# A nanobody against a Streptomyces tetratricopeptide repeat protein

The target was a tetratricopeptide repeat protein from Streptomyces, possibly a single domain of it.

Target sequence: MRAGTWRTLGDLQQTVAAFERALALDPANWSLYLDLADVRAEQGDFASAVRLVDQGRGYEPAELSLRAAGAAYRARLTGSPADLSELVELAPDLPNDSYRDLLFDHACAGPALPAELVAAARRVQTG

Starting nanobody, numbered sequentially: QVQLQESGGGLVQPGGSLRLSCAASGLPDSIKYMGWFRQAPGKEREFVAMIRWKGGSTDYADSVKGRFTISRDNGKNTVYLQMDSLKPEDTAVYYCAALVLPFPYSEYDFAVSSWGQGTQVTVSS

Co-folded model of the target and the binder:
Amino acid sequence: MRAGTWRTLGDLQQTVAAFERALALDPANWSLYLDLADVRAEQGDFASAVRLVDQGRGYEPAELSLRAAGAAYRARLTGSPADLSELVELAPDLPNDSYRDLLFDHACAGPALPAELVAAARRVQTG
Amino acid sequence: QVQLQESGGGLVQPGGSLRLSCAASGLPDSIKYMGWFRQAPGKEREFVAMIRWKGGSTDYADSVKGRFTISRDNGKNTVYLQMDSLKPEDTAVYYCAALVLPFPYSEYDFAVSSWGQGTQVTVSS
Repeated sequence: MRAGTWRTLGDLQQTVAAFERALALDPANWSLYLDLADVRAEQGDFASAVRLVDQGRGYEPAELSLRAAGAAYRARLTGSPADLSELVELAPDLPNDSYRDLLFDHACAGPALPAELVAAARRVQTG
Repeated sequence: QVQLQESGGGLVQPGGSLRLSCAASGLPDSIKYMGWFRQAPGKEREFVAMIRWKGGSTDYADSVKGRFTISRDNGKNTVYLQMDSLKPEDTAVYYCAALVLPFPYSEYDFAVSSWGQGTQVTVSS
């Protein structure tokens, strides 16, 4: 991880506003859609998170992080076993451990997911 | 109101060790991570390390990997940075930070909610 650029954004609402401004200046930047989706998910707005990931995938369809986030946020939104299984397949290739944990924590909270499937996913998260 | 108080800075010789502490209070539920940043004279503040509250996964800047270890108190609200094999280029003011999210795929690397006031670390012969 490079020594990064940072900024103080206050709370999630200020973070959303900052990313919305950045996106207005660079609307084809797939990573900004992912970042904003992650903020929306932290606000509990998984429908918006899914929509934003889908927009980012319009620019970079094969990007692993978008595919994984999409699977996680769909699983959280709808409780789809197929989406949780997709996250499980993609997760070993994600390089950032804390981001993997973030996605699994959202996905495994999906409504009506079978307990055995969640347990298996958690084992992958920790393996 | 979020309060972050760093301690443990000081003067140390090259090759030495220091342990920084950050006591946090008033953290809102939106804060999912704590971290350390540093600012050397004439340079921009830069990321050092972070830890996710849930699960405890960690990430480090390349320049400190293998030498620095971030950890947390199991009772939460206190974060530590163990700094070993210190070098003169580690000289900086070290800031504790409360983080909303890391953005590892964006030019905006971090959404920092709150900063501590900093503690000076000086590595000099």

Every structure and binding effect here was predicted from computer models, not measured.

## 1. Y105→I

We began in CDR3 with Y105→I, and predicted affinity fell far below that of the reference, our best design so far. The tyrosine had rested against target W30, L34, S65 and Y99. With isoleucine, no reliable pose emerged. A short, branched side chain probably could not replace that broad ring, so Y105 stayed.

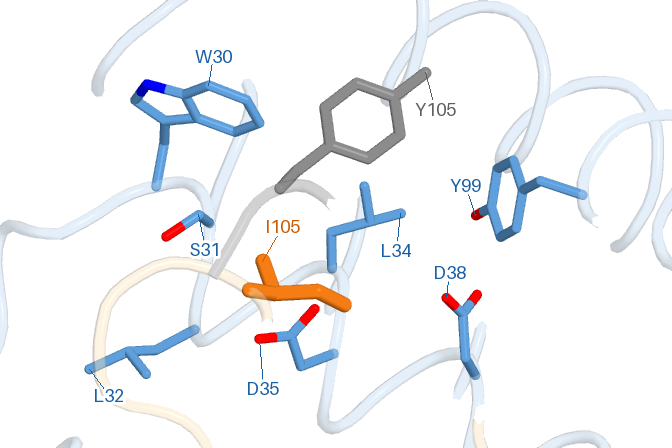
Y105→I laid onto the earlier pose near target W30, L34 and Y99, with the old side chain gray, the new one orange and target residues blue. Only one of the repeated predictions is pictured each time, with dashes for its possible hydrogen bonds; the text follows the consensus of the predictions, so the two can differ.

## 2. S114→Y

In the S114→Y variant, modelled recognition of the target improved greatly. This CDR3 serine had made no consistent contact, and even the tyrosine only grazed target T8. The pose shifted, however: binder F110 gained contact with target A18, while binder S106 lost a hydrogen bond to target D35. So light a touch hardly explained the gain, which may have come from the repositioning. This variant became the reference.

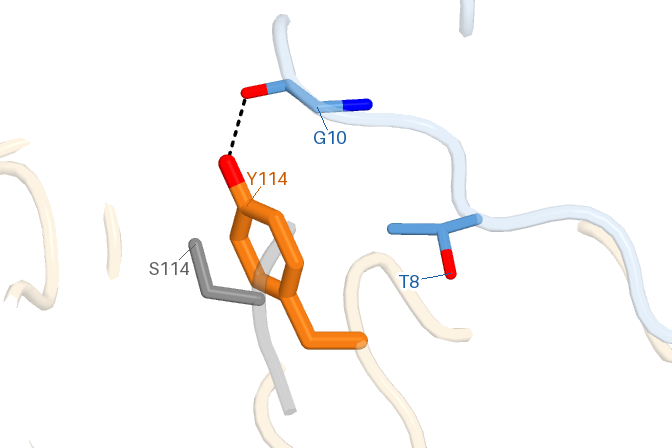
S114→Y with target T8 and G10.

## 3. L101→I

Next came L101→I, also in CDR3, which was predicted to bind more tightly. Leucine had touched target D38, V39 and E42; isoleucine kept the first two. The pose moved again, and in CDR2, R52 gained contact with target L102 and K54 with target D105, although a few other contacts disappeared. Branching closer to the backbone may have seated the loop better. We carried I101 forward alongside Y114.

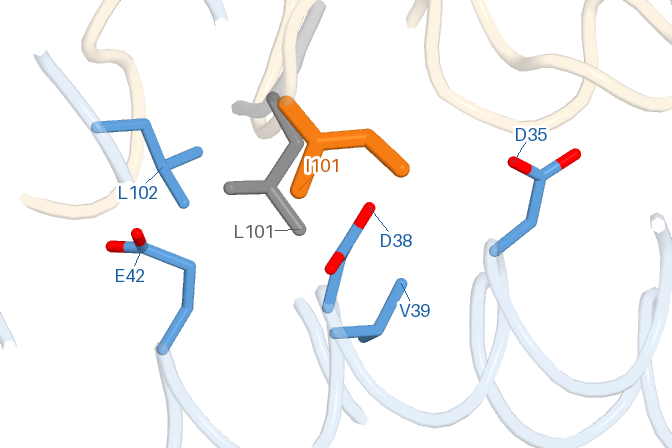
L101→I with target D38, V39 and E42.

## 4. D59→E

D59→E, in CDR2, strongly disfavored binding in the model. The aspartate had lain against target N96 and hydrogen-bonded to the backbone of D97 and S98, as well as to the S98 side chain. Glutamate gave no dependable pose. Since the charge was unchanged, the extra carbon probably put the carboxylate out of register with those partners. We kept D59.

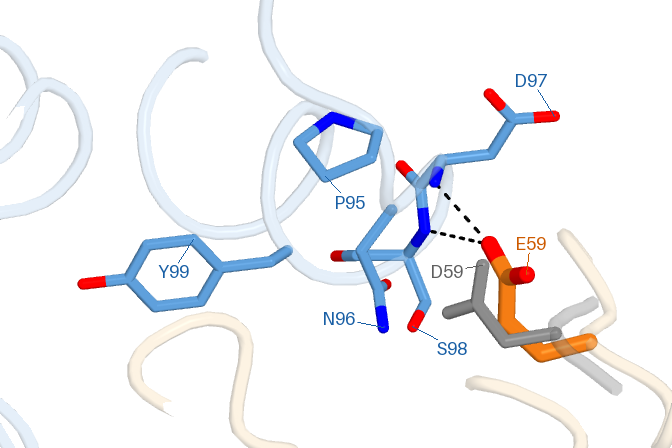
D59→E with target N96, D97 and S98.

## 5. D59→H

For D59→H, the prediction was that binding went sharply down. Histidine still touched target N96 but made none of the aspartate's hydrogen bonds. The pose shifted, and binder R52 and K54 lost their packing on target L102 and D105. Together, the two replacements suggested that this spot, where a target helix begins, needed a short hydrogen-bond acceptor. D59 stayed again.

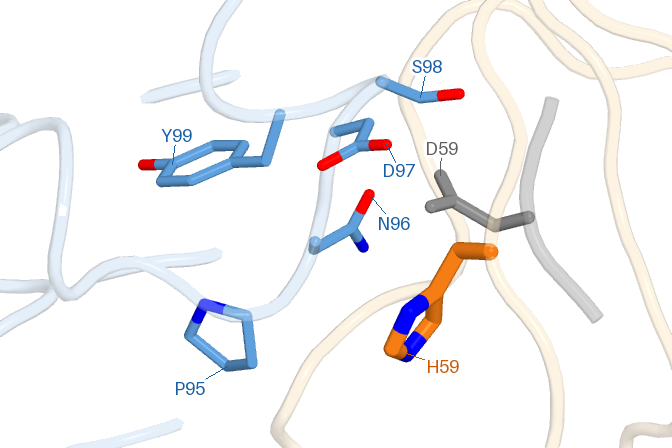
D59→H with target N96, D97 and S98.

## 6. Y114→S

The computed ranking placed the reversal Y114→S below the reference. By now the tyrosine lay against target G10, whereas serine found no lasting partner. Binder P104 also lost contact with target D35. A glycine leaves backbone exposed for a flat ring to cover, which may be why tyrosine did better in both comparisons. We retained it.

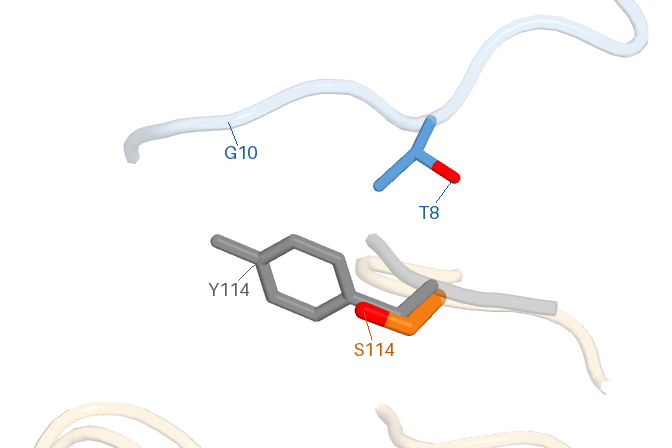
Y114→S with target T8 and G10.

## 7. Y108→D

With Y108→D, predicted affinity declined steeply. This CDR3 tyrosine had covered target A22 and L32, both nonpolar helix residues, and the aspartate variant had no convincing pose. Burying a charge is costly, and a small carboxylate was presumably a poor substitute for a ring on such a surface. Y108 remained.

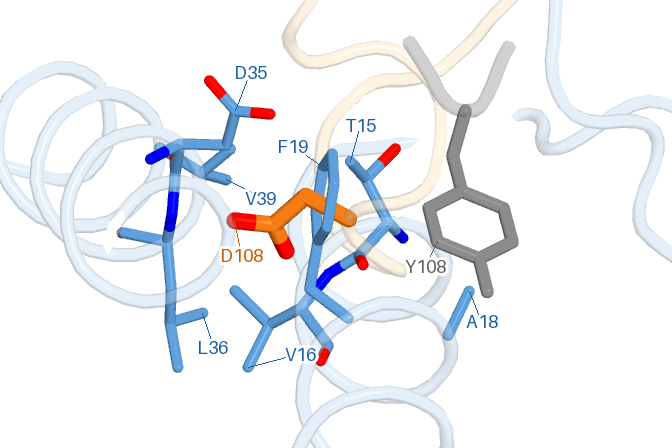
Y108→D laid onto the earlier pose, with target A18, F19 and D35.

## 8. S57→I

In the S57→I variant, modelled recognition was far poorer. The CDR2 serine had touched target D97 and hydrogen-bonded to D101. Isoleucine touched both, plus S98, but had no hydroxyl to offer. Binder R52 gained a salt bridge to target D101, yet R52 and K54 lost their packing on target L102 and D105. Nonpolar bulk apparently suited this acidic patch badly, and we kept serine.

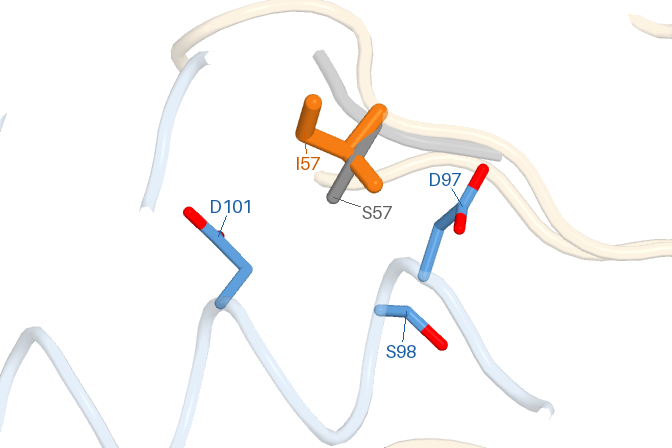
S57→I with target D97, S98 and D101.

## 9. P104→Y

P104→Y came out as probably indistinguishable from the reference in predicted binding. The CDR3 proline had sat against target F19 and D35, while tyrosine met N96 instead. Binder K32, R45 and S57 picked up contacts, but binder Y105 lost its packing on target W30 and its backbone hydrogen bond to D35. Gains and losses seemed to cancel, and proline stayed.

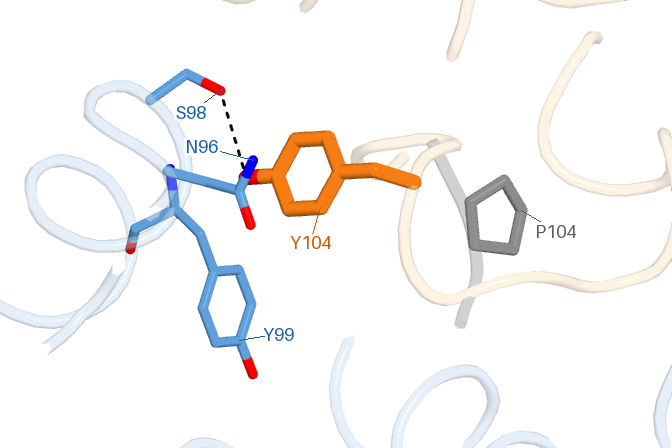
P104→Y, with the old binder laid onto the new pose near target N96, S98 and Y99.

## 10. A111→V

A111→V, further along CDR3, disfavored binding in the model. Alanine had only brushed target T15 and F19, and valine made fuller contact with F19. However, binder Y105 and S106 both lost their backbone hydrogen bonds to target D35. The added bulk may have nudged the loop, trading polar anchors for a little packing. We kept alanine.

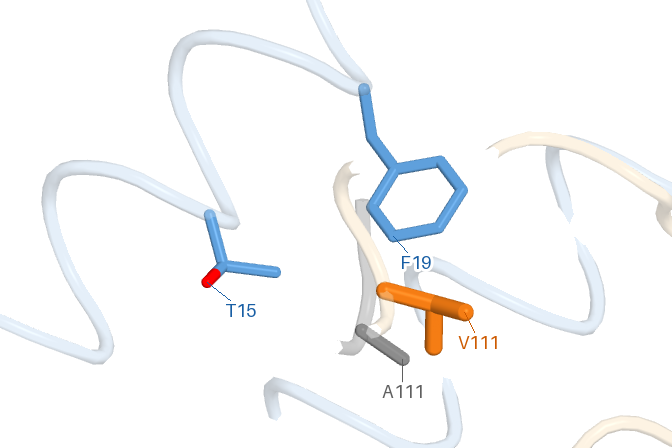
A111→V with target T15 and F19.

## 11. F110→M

For F110→M, predicted binding was down. Methionine touched the same target residues as this CDR3 phenylalanine, A18, F19 and A22, but the backbone hydrogen bond to T15 disappeared. Binder P104 and Y105 also lost interactions with target D35, though binder I101 gained contact with F19. The rigid ring probably held the loop in place better than a flexible chain, so F110 remained.

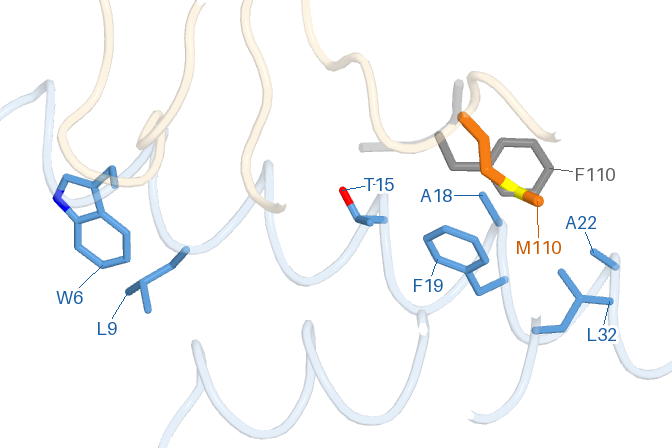
F110→M with target T15, A18, F19 and A22.

## 12. Y105→Q

The computed ranking put Y105→Q below the reference. Of the tyrosine's four packing partners, target W30, L34, S65 and Y99, glutamine kept only L34, and the backbone hydrogen bond to D35 was lost too. Neither this polar side chain nor the earlier nonpolar isoleucine had matched tyrosine, which pointed to the ring's size and shape. Y105 stayed.

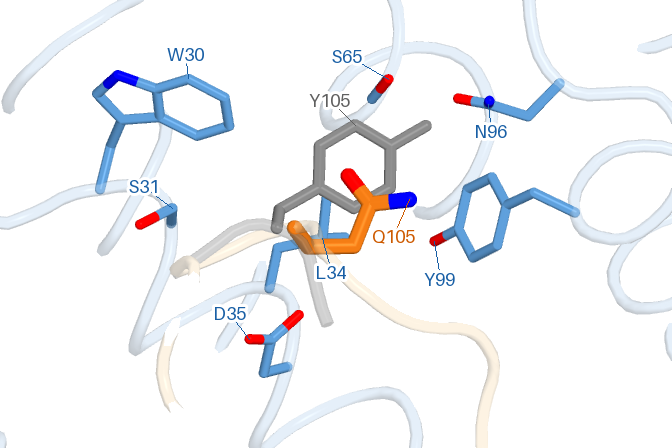
Y105→Q with target W30, L34, S65 and Y99.

## 13. K32→L

With K32→L, in CDR1, predicted affinity dropped drastically. The lysine had only skimmed target E42, yet leucine left the model without a trustworthy pose. That faint contact did not explain so large an effect, although a positive charge may have helped near the target's acidic surface. We kept K32.

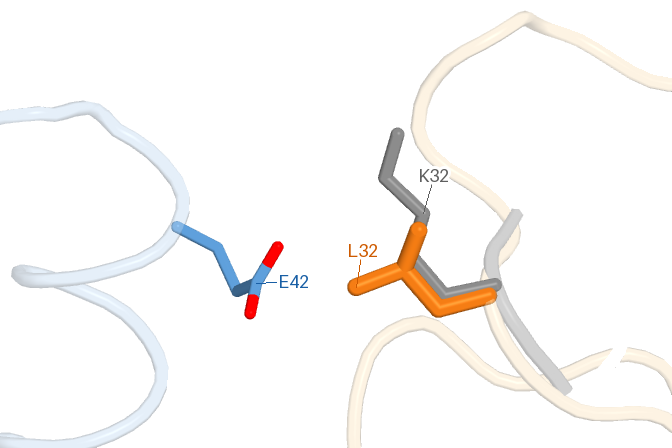
K32→L laid onto the earlier pose, with target E42.

## 14. S106→I

In the S106→I variant, modelled recognition was much poorer. This CDR3 serine had nestled against target S31 and L32, bonding to D35 through both its backbone and its hydroxyl. Isoleucine lost those bonds and scarcely reached D35. The pose shifted, and binder R52 and K54 lost packing as well. The site seemed to need a small hydrogen-bond donor, so S106 remained.

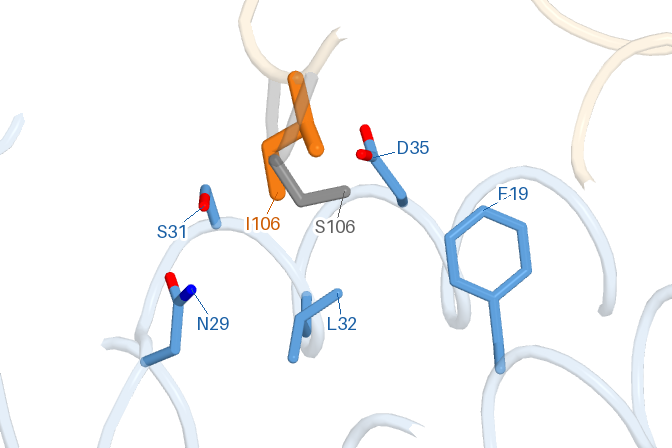
S106→I with target S31, L32 and D35.

## 15. S113→H

S113→H was predicted to bind more loosely. The CDR3 serine had lightly touched target L9, G10 and T15. Histidine pressed on L9 alone, while binder R52 lost contact with target L102, and binder P104 with target D35. The larger side chain may have disturbed the wider fit, and we kept serine.

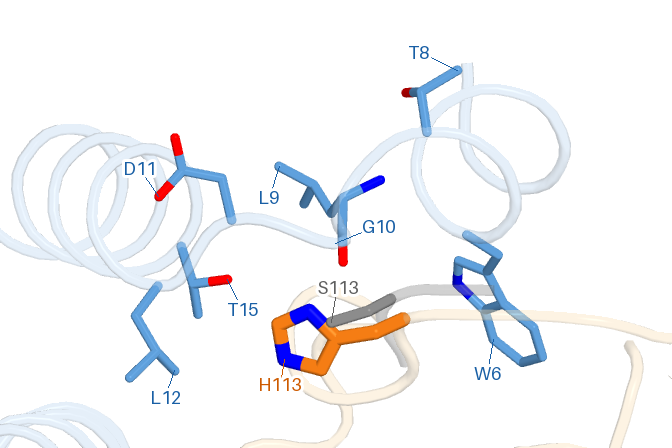
S113→H with target L9, G10 and T15.

## What the predictions favored

The best design overall carried L101→I/S114→Y. It was predicted to bind far better than the starting nanobody, with moderate confidence in its modelled interface.

Final sequence: QVQLQESGGGLVQPGGSLRLSCAASGLPDSIKYMGWFRQAPGKEREFVAMIRWKGGSTDYADSVKGRFTISRDNGKNTVYLQMDSLKPEDTAVYYCAALVIPFPYSEYDFAVSYWGQGTQVTVSS

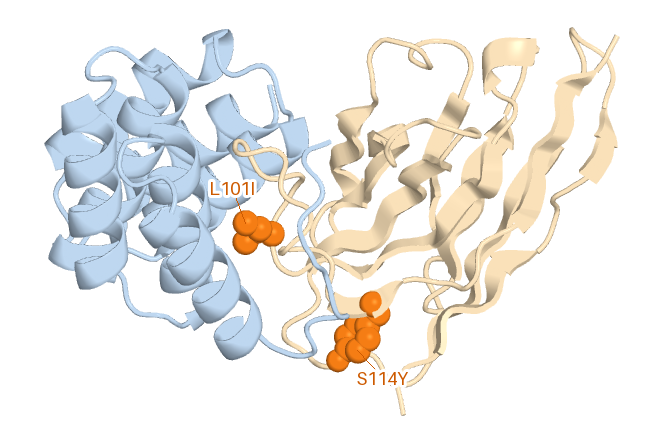
The final complex, with the target pale blue, the binder pale orange and the changed side chains as orange spheres.

The predictions favored aromatic rings in CDR3: binder Y105 against target W30, L34, S65 and Y99, Y108 over A22 and L32, F110 along A18, F19 and A22, and Y114 beside G10. At binder position 101, isoleucine was preferred to leucine against target D38 and V39.

They also favored short polar side chains as anchors, with binder S106 bonding to target D35, S57 to D101, and D59 to D97 and S98. Lysine was preferred to leucine at binder position 32, and binder R52, never varied, formed a salt bridge with target D105.

Binder position 104 tolerated either proline or tyrosine. What the models advised against was giving up the rings, enlarging the polar anchors, or adding bulk at binder A111 and S113, where a closer local contact came with losses elsewhere in the interface.